User: A phenylalanine sits in a loop of DNA polymerase-3 subunit chi from Pseudoteredinibacter, with a 74-residue minibinder gathered around it. How do mutations in the binder affect that site?
Target: MTRVDFYILPEAGLDARHNFACRLVEKMFRLSQEVCVLTPNAQQCSDFGQRLWAHNPTSFIPHRCRSDDSSSQHELADRVWITHGDELLEHHNVLINLSSEQPSHFSRFERLLEIVVPDDDVVQSSRERYRFYQERGYPIANHDMRR
Starting binder: MEEYLITVTVKGRVYSFIVKFDPNNPKVVVEPAKGHSPPNFRGYTYEDYEEFQEKFKKQYEKVKKEYEKKLASQ

Backbone model:
């Protein structure tokens, strides 16, 4: 059964949310986990890939973006998939949700990571998703980073 | 602004980058050098990627140290 982790951040804004997501991707990659990152649209999908390399200038985490040229397969880059819309790569260990909606097919992943910043719209949609998972009996862990 | 060249060779492939330090911007910019493409890691194992990252990081630390010396001497 998918485990759901909510990370509650003190800092508002898309930059805070996406920078934390980059840290999670890097951690999961170094733990040999396969990671799917769901963004709300094609622009943010492409922007997140660029952010991932700029976030740590020495890491160069291999990844694929759905919004990039998909003409070739890269075995190492397939471990980190950045996407949008309804299409998620199956058979990944971790799904990171950067959208405002409950991800379709999230139950096929071992872990679902939700990131909450104090922006009103993110807080509201995150509460709705929390209730959705809780009502369906998914195990939820809360990580309060607001010290 | 100071710019430094980093060149890394892994699995017979040569990668060159320009590293830009700006005293007015704490975010370091790393770009492929002119005529070079970003690494796509096609055909790399995880060990090849780790070699790339370690080699780049070693050179990065050297150029960062050189930049810091330049600032201190000005």
């Amino acid at each position: 059964m998918t485990r759901v982790d909510f990370y509650i951040l003190p800092e508002a804004g898309l930059d805070a949310r996406h920078n934390f997501a980059c840290r999670l991707v890097e951690k999961m990659f170094r733990l040999s986990q396969e990671v799917c990152v769901l963004t709300p649209n094609a622009q943010q999908c492409s922007d997140f890939g660029q952010r991932l390399w700029a976030h740590n200038p020495t890491s160069f985490i291999p990844h694929r973006c759905r919004s990039d040229d998909s003409s070739s397969q890269h075995e190492l880059a397939d471990r980190v998939w950045i996407t949008h819309g309804d299409e998620l790569l199956e058979h990944h260990n971790v799904l990171i949700n950067l959208s405002s909606e409950q991800p379709s097919h999230f139950s096929r992943f071992e872990r679902l990571l939700e990131i909450v910043v104090p922006d009103d719209d993110v807080v509201q949609s995150s509460r709705e998703r929390y209730r959705f998972y809780q009502e369906r009996g998914y195990p939820i862990a809360n990580h309060d980073m607001r010290r | 602004m100071e710019e430094y060249l980093i060149t890394v060779t892994v699995k017979g492939r040569v990668y060159s980058f320009i590293v830009k330090f700006d005293p007015n911007n704490p975010k370091v910019v790393v770009e492929p050098a002119k005529g070079h493409s970003p690494p796509n890691f096609r055909g790399y194992t995880y060990e090849d990627y780790e070699e790339f990252q370690e080699k780049f990081k070693k050179q990065y630390e050297k150029v960062k140290k050189e930049y810091e010396k330049k600032l201190a001497s000005q």

Expert: All structures and outcomes here are computed predictions, with no experimental check. That residue is the target's Phe60, touched by binder Phe17, Phe41, Phe52 and Phe56. The binder's loop around position 40 meets target Trp53 and His74, while its first helix runs past target Phe29, Leu76 and the loop from Pro57 to Pro62. Each design is compared with the baseline, the best design so far.

User: What does P38Y+N40D do?

Expert: It is predicted to strengthen binding and becomes the baseline. In the binder's loop, Tyr38 lies against target Trp53 as the proline did, while Asp40 gives up the asparagine's contact with target His74 and only grazes Ala77. Binder Pro39 and Tyr49 now reach target Phe60. A broad aromatic ring may suit the tryptophan, though neither mutation is tested alone.

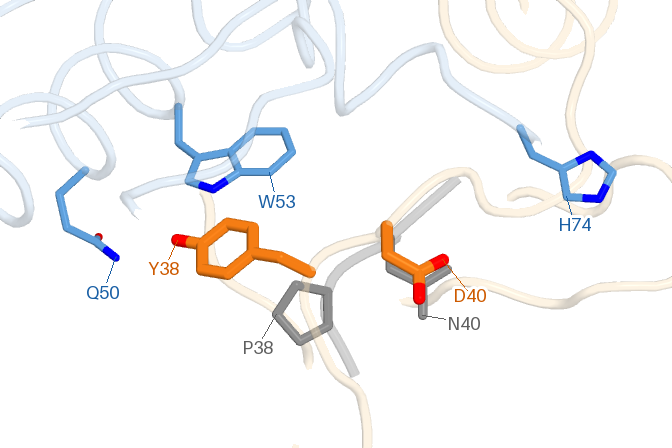
P38Y+N40D near target Gln50, Trp53 and His74, with old side chains gray, new ones orange and target residues blue. Only one of the repeated predictions is pictured each time, with dashes for its possible hydrogen bonds; only those that persist from model to model count as bonds in the text.

User: And Y38K+F56R?

Expert: The pair is computed to be strongly unfavorable. Binder Lys38 still touches target Trp53 and hydrogen-bonds to His63. On the helix, Arg56 stays against target Thr58 and Phe60 and bonds to the Pro57 backbone. Binder Tyr49 shifts its backbone bond from target Ser59 to Phe60. The new bonds may not repay the cost of replacing rings with flexible, charged chains.

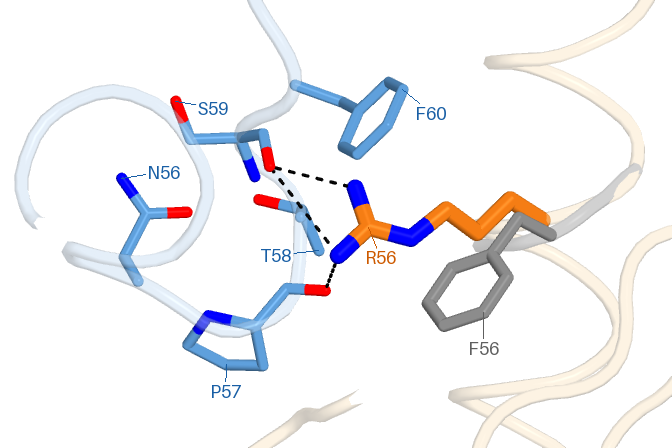
F56R beside target Pro57, Thr58 and Phe60.

User: How about Q53H+F56L in the helix?

Expert: Predicted binding is essentially unchanged, so the baseline stays. Binder His53 keeps the glutamine's hydrogen bond to the target Thr58 backbone but loses the one to Ser59. Leu56 covers target Thr58 and Phe60 as the phenylalanine did, suggesting that a ring is not essential there.

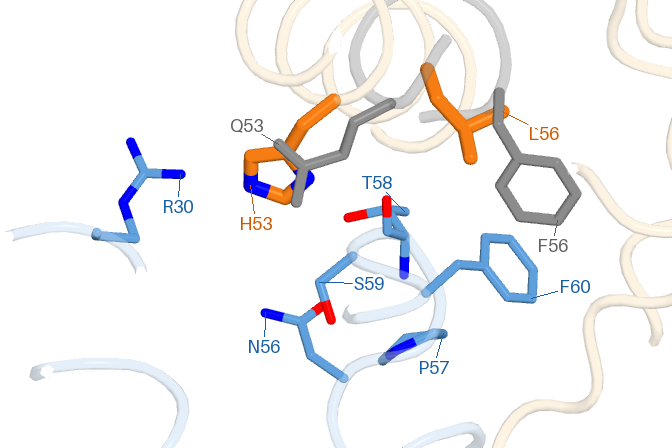
Q53H+F56L with target Thr58, Ser59 and Phe60.

User: What happens with K27I+Y49L?

Expert: These mutations are predicted to weaken binding greatly. Binder Lys27, in a loop, only brushes target Ala54, and isoleucine makes no lasting contact. On the helix, Leu49 retains target Phe29, Pro62 and Leu76, but loses Phe60 and the tyrosine's hydrogen bonds to Arg30 and the Ser59 backbone. Leucine has no hydroxyl to make them, which is a likely cause.

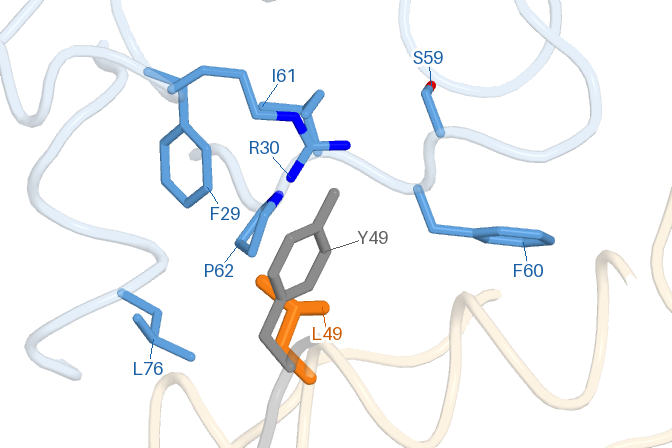
Y49L among target Phe29, Arg30, Ser59 and Pro62.

User: What about K27E+F56Y?

Expert: A large loss in binding is predicted. Binder Glu27 has no stable partner on the target. Tyr56 preserves the packing on target Thr58 and Phe60 and adds a hydrogen bond to the Pro57 backbone. Binder Tyr49 slips off target Phe60, and binder Lys57 approaches the like-charged target Arg30, but these changes do not clearly explain so large a drop.

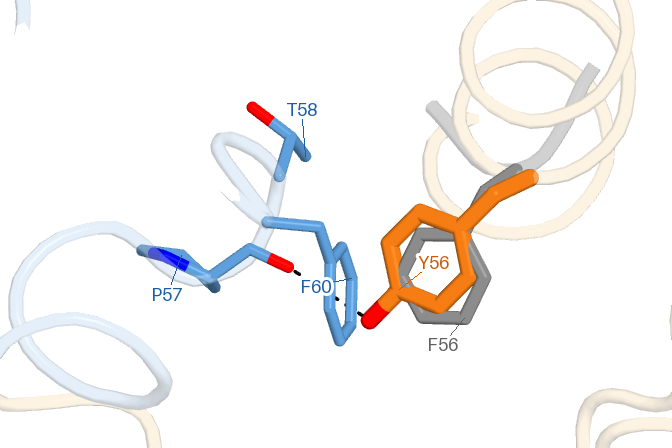
F56Y next to target Pro57, Thr58 and Phe60.

User: And Y38A+Y49I?

Expert: This is computed to be highly unfavorable. The binder can no longer be placed reliably, so its new contacts are unknown. The mutations remove both the ring against target Trp53 and the tyrosine linking target Arg30 and Ser59, and either loss could matter.

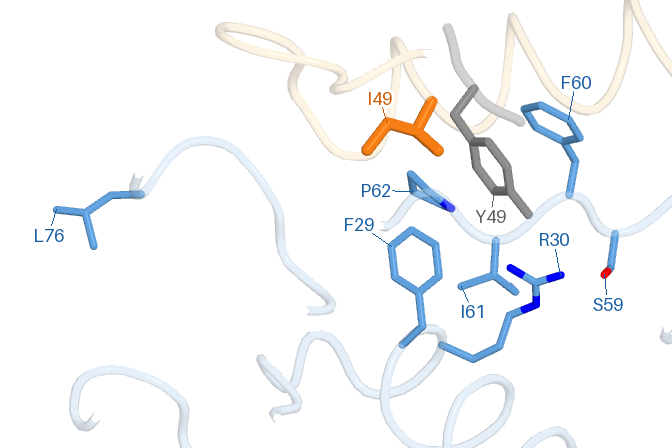
Y49I with target Phe29, Arg30, Ser59 and Pro62.

User: How does F41L+Y46M fare?

Expert: It is predicted to weaken binding sharply. Binder Phe41 spans target Trp53, Phe60 and Pro62, whereas leucine reaches only Pro62. On the helix, Met46 holds target Phe29 but loses the tyrosine's contact with Leu76. Both replacements are hydrophobic, so the trouble may lie in their shape and reduced coverage.

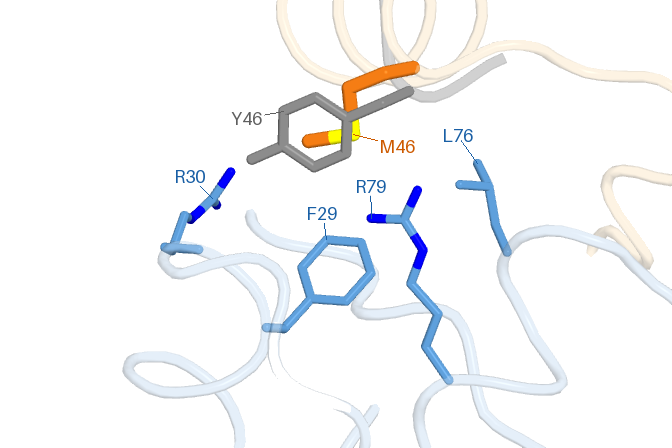
Y46M near target Phe29, Leu76 and Arg79.

User: What comes of F41Y+R42S?

Expert: The pair is computed to be favorable and is carried forward. Binder Tyr41 keeps target Trp53 and Pro62, gains Leu76, and exchanges packing on Phe60 for a hydrogen bond to its backbone. Binder Arg42 has no settled contact in the baseline, and serine just skims target His74. The added hydroxyl at 41 plausibly anchors the loop, although the serine may contribute too.

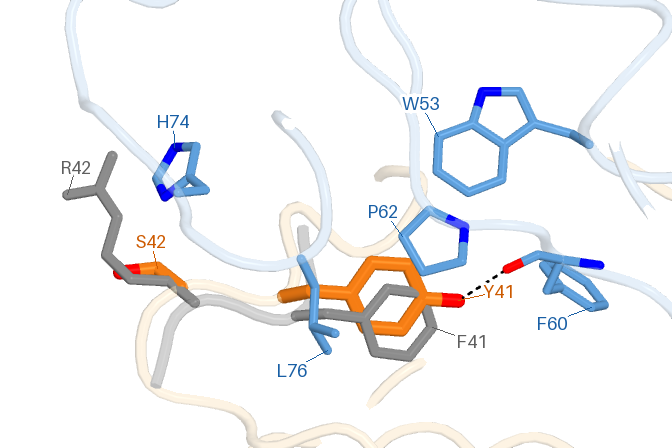
F41Y+R42S with target Trp53, Phe60, Pro62, His74 and Leu76.

User: And Y46H+Q53E?

Expert: Binding is predicted to strengthen, making this the new baseline. Binder His46 stays on target Phe29 and trades Leu76 for a hydrogen bond to Arg79. Glu53 gives up the glutamine's bond to the target Thr58 backbone, forms a salt bridge with Arg30 and rests on Ser59. Binder Ser42 also bonds to the target Gln73 backbone, while Tyr41 leaves Trp53. Offering partners to the target's arginines probably helps, but the two mutations cannot be separated.

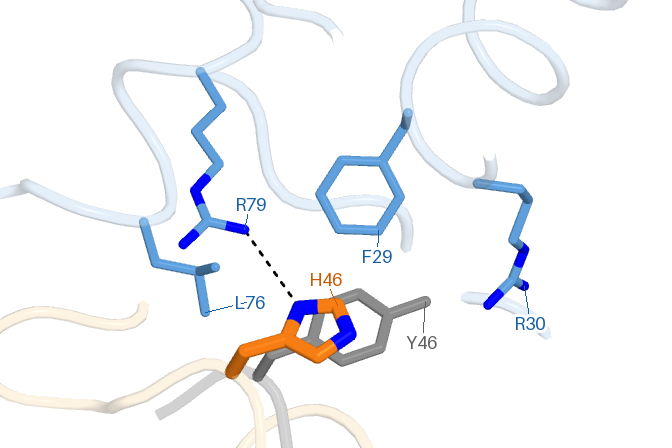
Y46H beside target Phe29, Leu76 and Arg79.

User: What does F17W+Y44V do?

Expert: It is computed to be unfavorable. Trp17, on the binder's second strand, meets target Phe60 as the phenylalanine did, and loop position 44 hardly reaches target Leu76 with either side chain. Binder Ser42 and Tyr49 lose their hydrogen bonds to target Gln73 and Arg30, respectively, so the cost may be indirect.

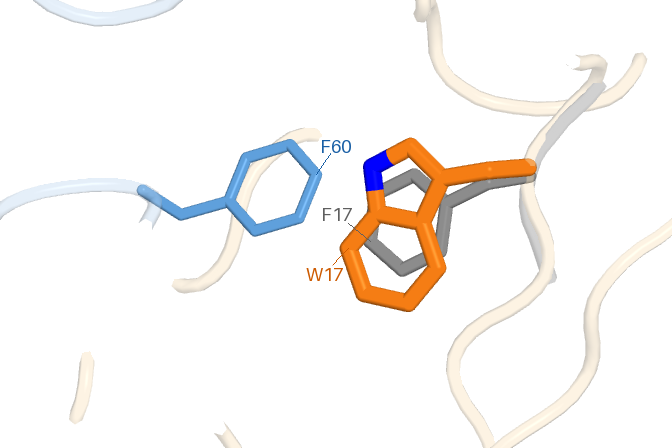
F17W against target Phe60.

User: How about Y41S+Y49L?

Expert: Much weaker binding is predicted. Binder Ser41 loses the bond to the target Phe60 backbone and the packing on Pro62 and Leu76, only brushing His74. Leu49 makes broad hydrophobic contact but cannot bond to target Arg30 or Ser59. Packing alone seems a poor substitute for tyrosines that both fill space and reach polar partners.

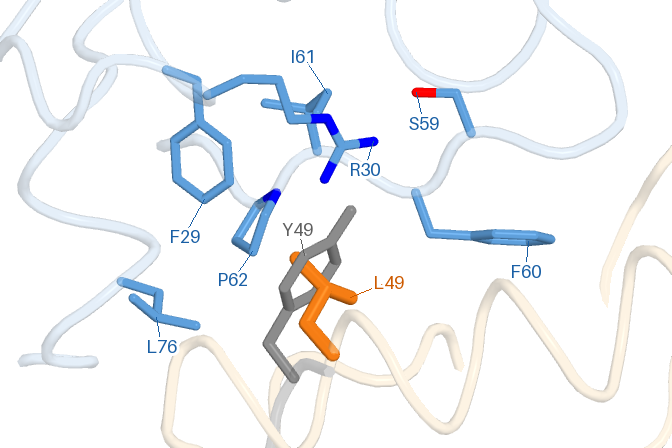
Y49L with target Phe29, Phe60, Pro62 and Leu76.

User: And T45V+K57A?

Expert: The combination is computed to be very unfavorable. Binder position 45, just before the helix, grazes target Leu76 before and after. Ala57 still touches target Thr58 and removes the lysine's charge near Arg30, yet binder Asp40 and Ser42 lose target His74 and Gln73. Threonine often caps the start of a helix, so valine might unsettle the binder, but the contacts leave the cause unclear.

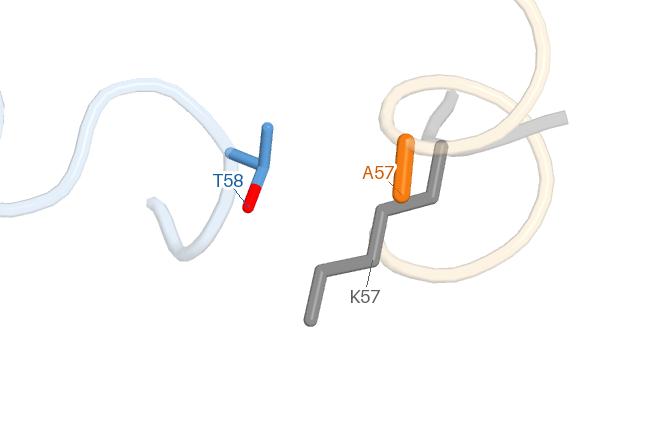
K57A beside target Thr58.

User: What about F52E+F56K?

Expert: The change is computed to be roughly neutral and is not kept. The binder shifts on the target. Its Glu52 still touches target Phe60, while Lys56 leaves Thr58 and Phe60, packs against Pro57 and Ser59, and bonds to the Asn56 and Ser59 backbones. Binder Phe17 moves from target Phe60 to Trp53, and Tyr38 loses both. The rearrangement may compensate for the missing rings, so this says little about charges in the baseline arrangement.

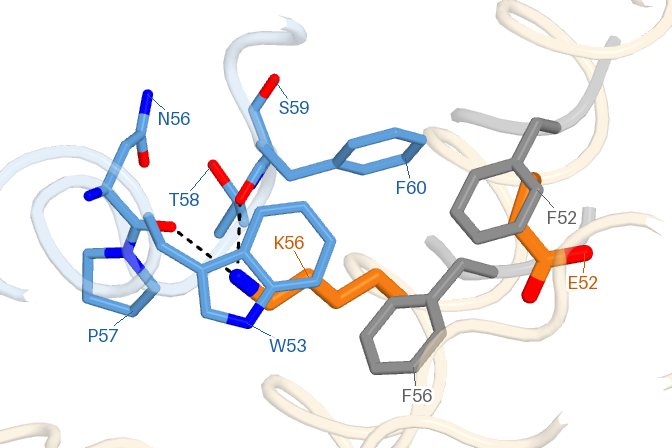
F52E+F56K with target Asn56, Pro57, Ser59 and Phe60.

User: What happens with Y41M+Y60F?

Expert: It is predicted to weaken binding substantially. Binder Met41 keeps target Pro62 but loses Leu76 and the bond to the Phe60 backbone, and binder Ser42 lets go of target Gln73. The binder's own Phe60, on the helix, touches target Thr58 just as its tyrosine did. That makes position 41 the likelier cause, in keeping with the leucine and serine designs.

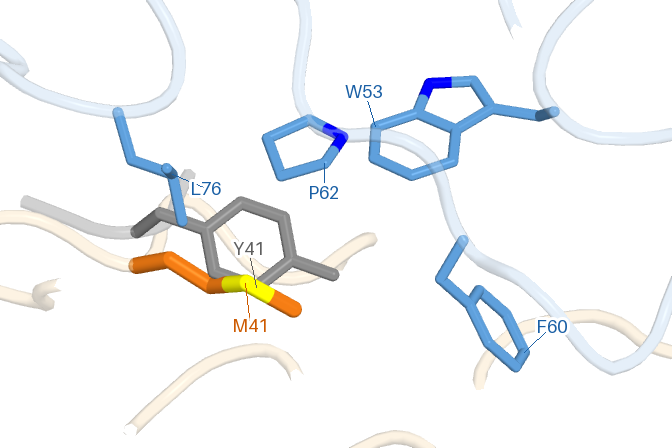
Y41M near target Phe60, Pro62 and Leu76.

User: And Y49S+E53T?

Expert: These mutations are computed to be unfavorable. Binder Ser49 loses the packing on target Phe29 and Pro62 and the bonds to Arg30 and Ser59. Thr53 gives up the Arg30 salt bridge and barely reaches the target loop. Both have hydroxyls, but their side chains appear too short to bridge the gap.

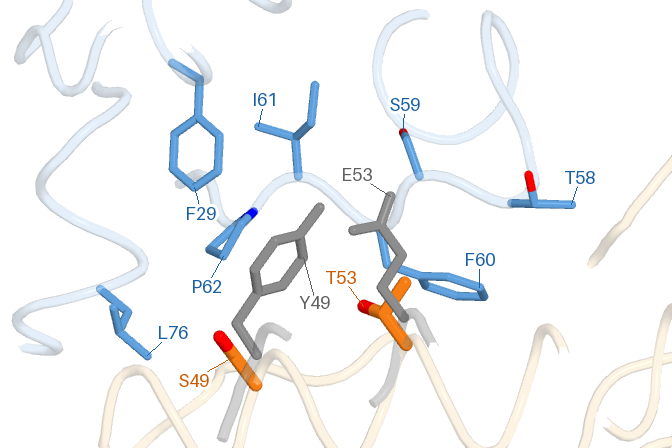
Y49S+E53T with target Phe29, Ser59 and Pro62.

User: How does P39V+G43L fare?

Expert: A steep fall in binding is predicted, with no dependable position for the binder. In the baseline, binder Pro39 rests on target Trp53 and Gly43 just grazes Gln73. Proline restricts the backbone and glycine permits unusual turns, so replacing them may distort the loop that presents Tyr41.

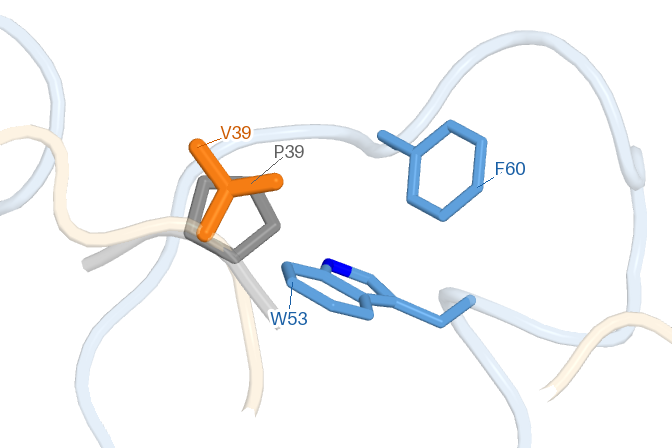
P39V near target Trp53 and Phe60.

User: Which design is best overall?

Expert: It carries P38Y+N40D+F41Y+R42S+Y46H+Q53E. It is predicted to bind far more strongly than the starting design, with a confidently modelled interface.
Final binder: MEEYLITVTVKGRVYSFIVKFDPNNPKVVVEPAKGHSYPDYSGYTHEDYEEFEEKFKKQYEKVKKEYEKKLASQ

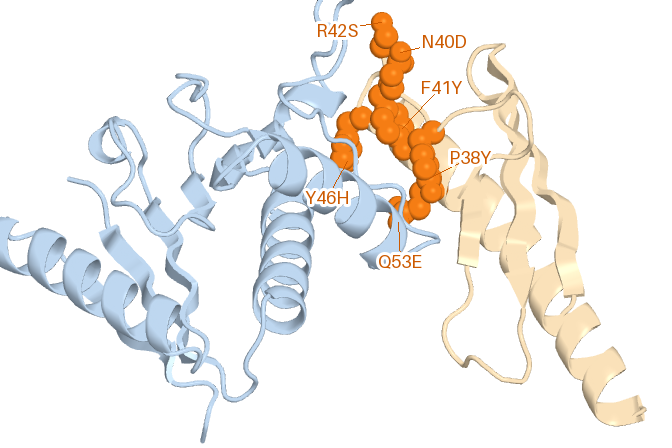
The final complex, with the target pale blue, the binder pale orange and mutated side chains as orange spheres.

User: So what does this target want from a binder?

Expert: The predictions favor hydrophobic packing combined with well-placed polar groups, though paired mutations make individual roles an inference. Binder Tyr41 and Tyr49 appear central: both pack on target Pro62, with Tyr41 bonding to the Phe60 backbone and Tyr49 to Arg30 and the Ser59 backbone. Binder Tyr38 and Pro39 cover target Trp53, while Phe17, Phe52 and Phe56 surround target Phe60, with leucine apparently tolerated at 56. Around this core, the predictions favor binder Glu53 opposite target Arg30, His46 beside Arg79, and a small, polar Ser42 near Gln73.

They argue against nonaromatic residues at binder positions 38, 41 and 49, and against replacing Pro39 and Gly43 together. An extra hydrogen bond or the removal of a like charge does not by itself promise stronger predicted binding.